Designing a small binder for a DUF6894 domain

An exposed strand and the helix beside it pose two chemical problems at once. The strand offers backbone groups that need hydrogen-bond partners at the right spacing, while the neighbouring surface mixes oily side chains with charged ones. A binder has to cover the greasy parts without stranding polar groups away from water. That was the task at this site on a DUF6894 domain-containing protein from Hyphomicrobiales.

Target sequence: MPRYFFDTDDGSEPLIDFQGRDLPDDAAAQWFGLDTLPDMARDKIAAGDHRTFGVVIRNMEQVVIYAATLALMGGWRNHQSPRTHAEHATD

The starting design, an 87-residue minibinder: SRSYIWTAVAKLENEDVEIVIDQESPDRELILDFLEDAFAVIARNGGTISDDDAEDLLADFPDLDVEFTVDDRGGEPPTTRTWRVRN

Predicted starting complex, target first:
């Protein structure tokens, strides 16, 4: 099986993948790489701040075959009216 | 009452696709579960999602208020598709 390398960024520290993982083809590598983004978000989003995650996938020739980012912004909200008081119907 | 509000913006560079997911729930884990499932479907479909798959995905999360937009700029023609579920 071809080997792919998954360089990640969790919003604070980039991590270069020197080991890699054997996967059947480029499509499998893309699937694996995309699926890591929400996993990183679950591990790192603790306080409801915003954070950006990234993955870059390289093949054995060190060619980038795929790249993706995920930016998350969240927090707890007490249901208060917007400042404009335009009717957003927040219940 | 109190809810967790979440906006996710994903950029899939090779497909020139942007995905925006806005969610509200008192259950933070439900928000993260939807995000994981959405990305799994998108990944399996090569960086996009069909209408049927989007509807199936949303049907699995009946207690989640969500707006899910896929902006496929690389398509012919380019498309923007939005699904909304609010109880």

All structures and binding effects described here were computed, and none was measured. In the starting model, the binder's first strand ran antiparallel to the target strand spanning I65 to N78, and its first helix lay across the target's helical surface from W31 to I45. Each design made one edit to the binder and was compared with the baseline, the best design up to that point.

1. F39A shortened a phenylalanine on the binder's first helix that had rested against target L34, P38 and L70. Predicted binding was much weaker, and the baseline stayed as it was. The modelled complex was too uncertain to say what the alanine touched. The ring had bridged nonpolar residues from the target's helix and strand, and a methyl group was probably too small to fill that space.

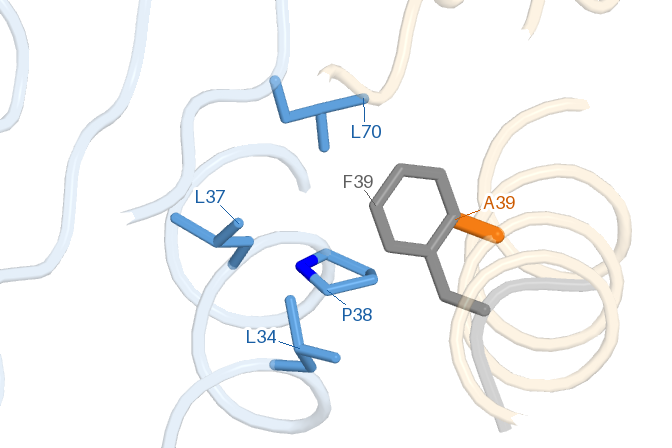
F39A is shown with target L34, L37, P38 and L70, with the old side chain in gray, the new one in orange and the target's residues in blue. In every panel, a dashed line is a polar contact in that particular model; the text counts only contacts that most of the models share.

2. E24A removed a glutamate from the binder's second strand, where it had formed a salt bridge with target R77 and a hydrogen bond with target H79. Predicted affinity increased, and E24A became part of the baseline. The alanine made no consistent contact with the target, so the contacts alone did not explain the gain. One possibility is that the glutamate's interactions did not repay the cost of fixing a flexible, well-hydrated side chain in place.

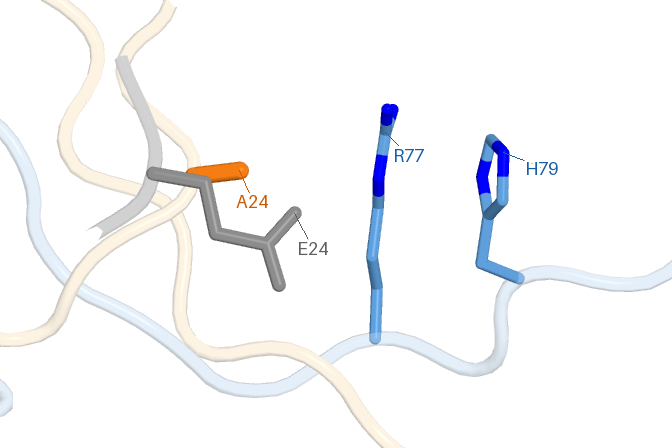
The E24A edit is shown with target R77 and H79.

3. N14E replaced an asparagine at the end of the binder's first strand, which had hydrogen-bonded to the backbone of target I65 and leaned on target Y66. Predicted binding was reduced, so the asparagine stayed. The glutamate still reached Y66 but lost the hydrogen bond. An amide can donate a hydrogen bond whereas a carboxylate can only accept one, and the added charge may also have been unwelcome between the binder's own E13 and E15.

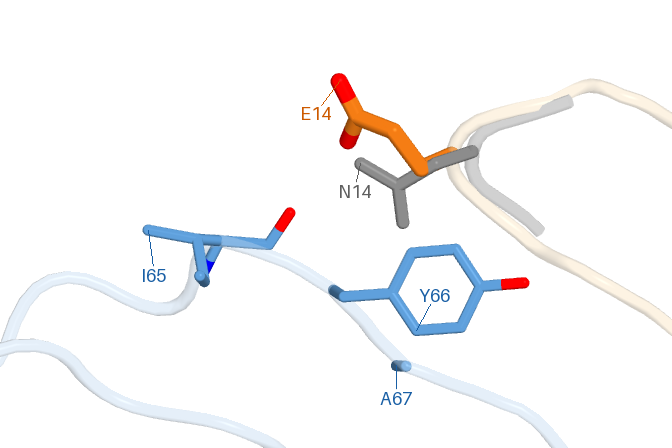
Target I65, Y66 and A67 are drawn alongside the N14E edit.

4. S1N changed the binder's first residue, which had only grazed target R77, N78 and H79. Predicted binding was essentially unchanged, and the baseline kept its serine. The asparagine was just as loosely associated with those residues. At the tip of the chain, either small polar side chain could probably remain mostly in water.

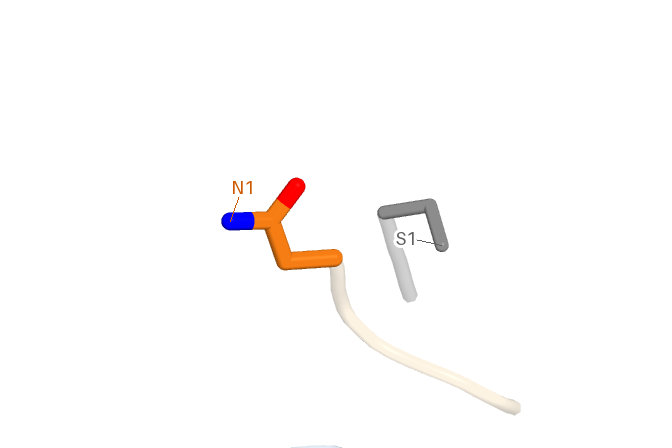
The S1N edit is shown with no target residue close enough to be drawn.

5. L12Q put a polar amide in place of a leucine on the binder's first strand that had contacted target L34. The design had weaker predicted binding and was set aside. The glutamine lay against target Y66 and hydrogen-bonded to it, but no longer reached L34. Elsewhere, binder E15 lost its hydrogen bond to target Q30, while binder F39 and A43 gained contacts with target L70 and L34, respectively. The new polar interaction was apparently a poor exchange for leucine's hydrophobic contact.

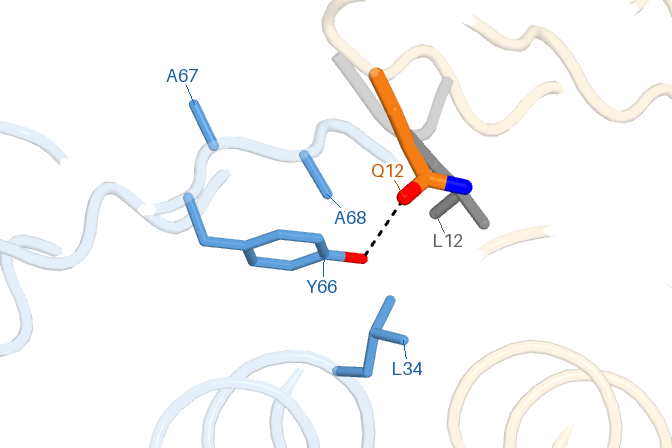
The L12Q edit appears with target L34, Y66, A67 and A68.

6. E36I altered a glutamate on the binder's first helix that had mixed surroundings: it touched target P38 and formed a salt bridge with target R42, but also sat near the like charge of target D39. Predicted affinity decreased, and the edit was dropped. Isoleucine made nonpolar contacts with target P38, A41 and R42, with no salt bridge. Other contacts rearranged too, as binder Y4 and R28 picked up target D49 and binder N14 let go of target I65 and Y66. The attraction to R42 may have been worth more than relief from D39.

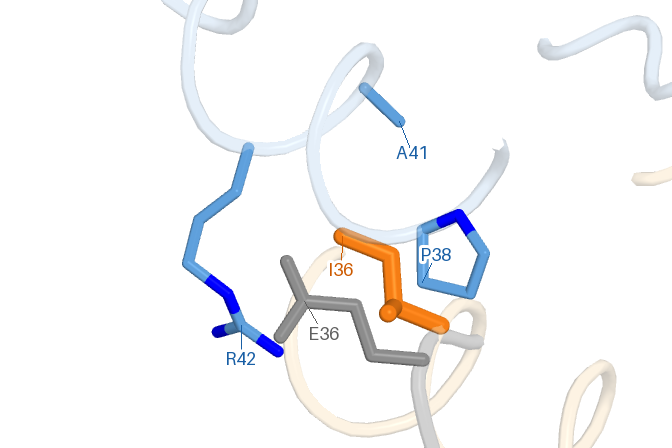
E36I is shown with target P38, A41 and R42, with the old binder laid onto the new pose.

7. T7P introduced proline in the middle of the binder's first strand, where threonine had paired backbone to backbone with target M73. Predicted binding fell sharply, and the baseline was retained. The proline only skimmed target A71, L72 and M73, and the backbone hydrogen bonding at this position was gone, as was the link from binder E15 to target Q30. Proline has no backbone NH to donate and restricts the shape of the chain, which probably disrupted the sheet shared by the two proteins.

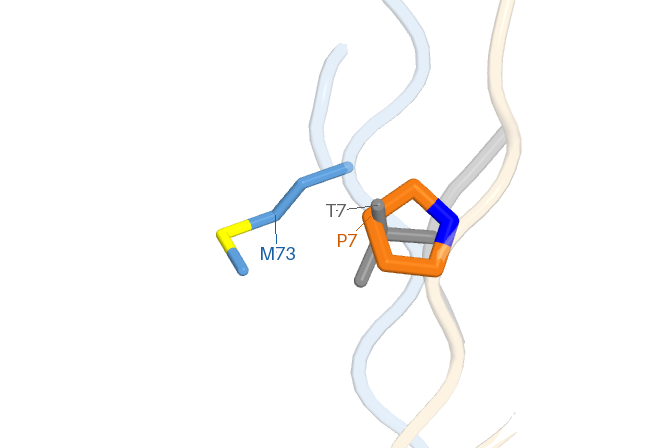
The T7P edit is drawn next to target M73.

8. K11A trimmed a lysine on the same strand, whose backbone had hydrogen-bonded to that of target T69. Predicted binding was weaker, so the lysine remained. Alanine preserved the backbone pairing, and binder F39 gained a contact with target L70, leaving no obvious cause at the interface. The lysine may have helped the binder itself, since alanine is a poorer strand former and offers no positive charge to offset the binder's many acidic residues.

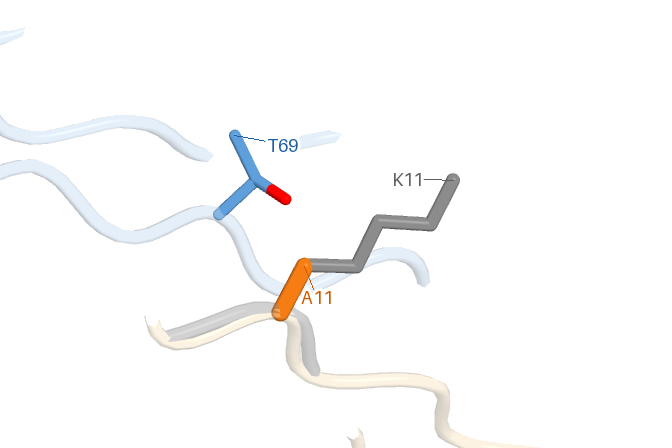
Target T69 is shown beside the K11A edit.

9. E36L returned to the binder glutamate that sat by target P38, D39 and R42. Predicted affinity decreased, and the baseline again stood. Leucine kept only the contact with P38. It generally suits a helix better than isoleucine does, so poor helix formation was unlikely to explain both results. Their shared loss of the salt bridge to R42 was the simpler explanation.

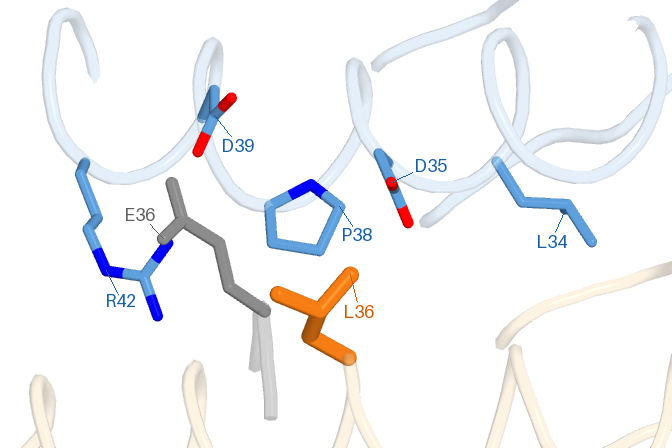
E36L is shown with target L34, D35, P38, D39 and R42.

10. A10D placed a charge on the binder's first strand, at an alanine that had been in only marginal contact with target T69 and L70. The result was a large drop in predicted affinity, and the edit was not kept. The binder settled into a different position, with the aspartate against target Y66. Binder K11 and E13 lost their backbone pairing with target T69 and A67, and new contacts elsewhere, including a salt bridge from binder R28 to target D49, did not compensate. Aspartate favors strands poorly and is costly to bury, so either property could have unsettled this stretch.

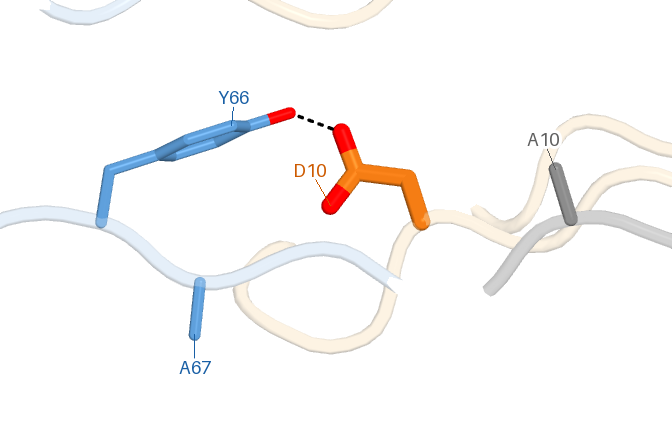
The A10D edit appears with target Y66 and A67, with the old binder laid onto the new pose.

11. Y4F removed the hydroxyl from a tyrosine near the start of the binder's first strand, whose ring had lain over target G74, G75 and W76. Predicted binding was greatly improved, and Y4F joined E24A in the baseline. Phenylalanine kept those contacts and added target A47. Glycines leave room for a flat ring to approach the backbone, and without its hydroxyl the ring may have nestled in at a lower cost in lost hydration. The effects also spread: binder L12, R28 and A43 gained contacts with target Y66, L72 and Q30, respectively, while binder N14 and E15 lost their hydrogen bonds to target I65 and Q30.

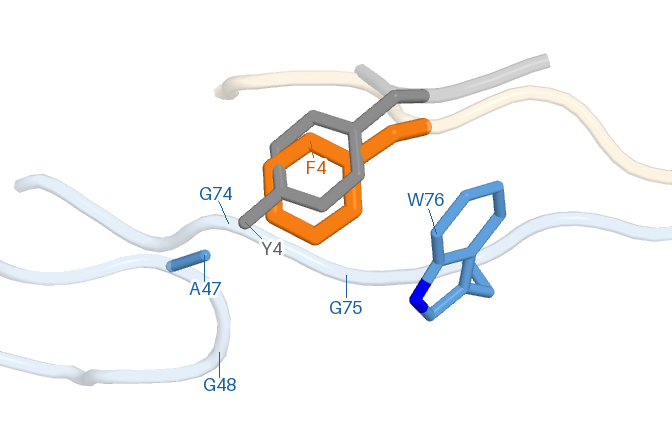
Y4F is shown with target A47, G48, G74, G75 and W76.

12. A43L enlarged an alanine on the binder's first helix that had sat against target Q30 and W31. Predicted binding was reduced, leaving the baseline in place. Leucine touched the same residues and found no new partner. Binder E13, N14 and E15 gained some contacts, but binder L12 lost target Y66 and binder F39 lost target L37. The extra bulk may have nudged those hydrophobic side chains out of their close fit.

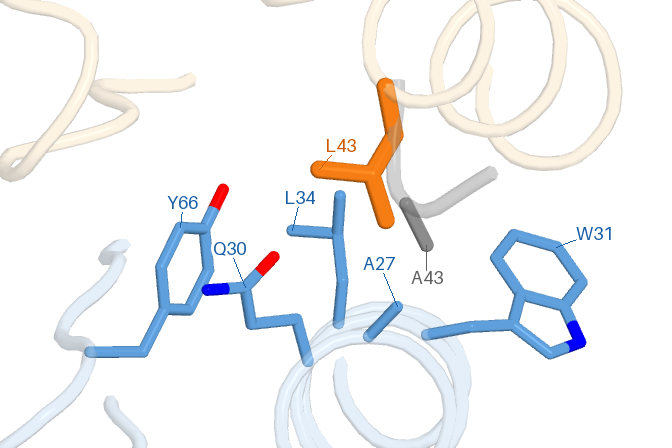
The A43L edit is drawn with target A27, Q30, W31, L34 and Y66.

13. N14D swapped the binder's asparagine for an acid of nearly the same shape, at a position that in this baseline touched only target Y66. Predicted binding was far weaker, and the asparagine was retained. The aspartate lost Y66 and merely brushed target A67. Binder R28 and A43 lost their contacts with target L72 and Q30, and binder E36 came near the like charge of target D35. Because the hydrogen bond to target I65 was already absent, negative charge at position 14 was the likelier common problem in N14E and N14D.

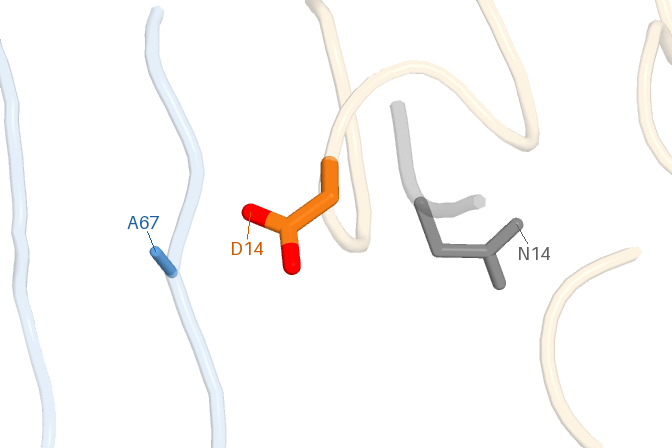
N14D is shown with target A67, with the old binder laid onto the new pose.

14. V9I added one carbon to a valine on the binder's first strand that had paired with the backbone of target A71. Predicted affinity decreased, so the valine stayed. Isoleucine maintained the pairing, and binder R28 gained a hydrogen bond to the backbone of target R42. However, binder F4 lost target A47, and binder L12 lost target L34 and Y66. Both valine and isoleucine suit strands, so the added size may have subtly changed how the binder sat, although the local contacts did not show how.

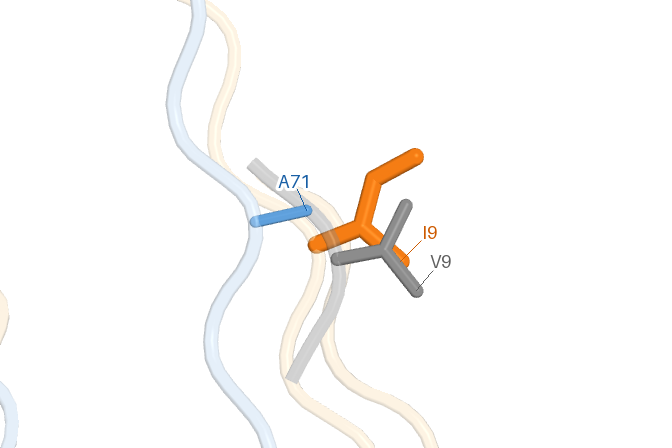
The V9I edit is shown beside target A71.

15. E13Q neutralized a binder glutamate whose backbone had paired with that of target A67. This design had reduced predicted binding and was not carried forward. The glutamine lay against target Y66 and made a backbone hydrogen bond to it, in place of the A67 pairing. Binder L12 lost target L34 and Y66, binder N14 also lost Y66, and binder E36 approached target D35. The end of the strand seemed to have traded several useful contacts for a less favorable arrangement.

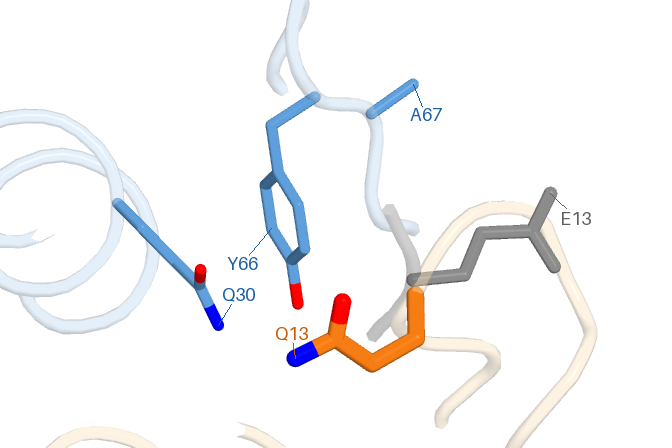
Target Q30, Y66 and A67 are drawn with the E13Q edit.

16. S3T added a methyl group to a binder serine that had paired backbone to backbone with target R77. Predicted binding was weaker, and the baseline kept its serine. Threonine held the same pairing, so nothing local explained the result. Farther away, binder E13 and R28 gained contacts with target A67 and R42, but binder L12 lost target L34 and Y66, R28 lost target L72, and binder E36 neared target D35. As with V9I, a small addition may have shifted the fit along the whole strand.

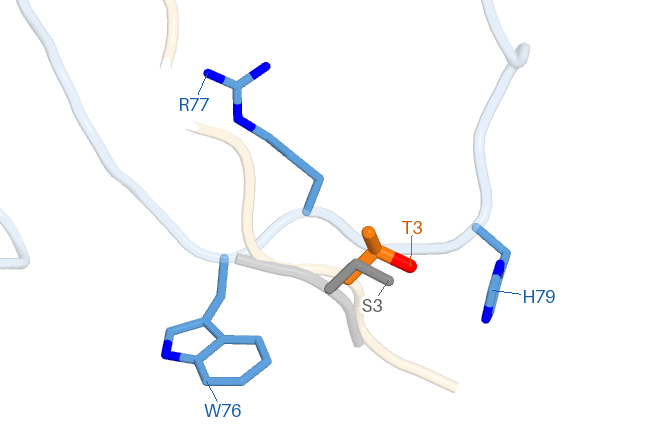
S3T is shown with target W76, R77 and H79.

The best design overall carried E24A and Y4F. Its predicted binding was much stronger than that of the starting design, and its interface was modelled with confidence.

Final sequence: SRSFIWTAVAKLENEDVEIVIDQASPDRELILDFLEDAFAVIARNGGTISDDDAEDLLADFPDLDVEFTVDDRGGEPPTTRTWRVRN

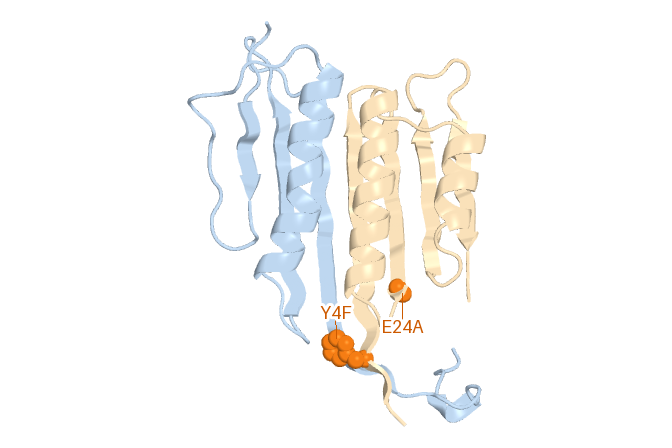
The whole final complex is shown with the target in pale blue, the binder in pale orange and the side chains that differ from the start as orange spheres.

For this target, the predictions favor an unbroken binder strand, with positions 3, 5, 7, 9, 11 and 13 pairing with the backbone of target R77, G75, M73, A71, T69 and A67. They also favor well-fitted hydrophobic side chains: binder F4 over the target's glycines and W76, binder L12 against target L34 and Y66, and binder F39 against target L34, L37 and P38. Binder W6 lay against target I45 and L72 as well, though it was never varied. Among the polar positions, the models prefer a neutral amide at binder position 14 and glutamate at 36, which joined binder E29 and D33 around target R42. They prefer alanine to glutamate at position 24, despite the lost salt bridge.

The predictions argue against proline in the pairing strand, acids at binder positions 10 and 14, a hydroxyl on the ring at 4, a polar residue at 12, a small one at 39 and nonpolar ones at 36. They also discourage extra bulk at positions 3, 9 and 43, and favor leaving binder K11 and E13 in place.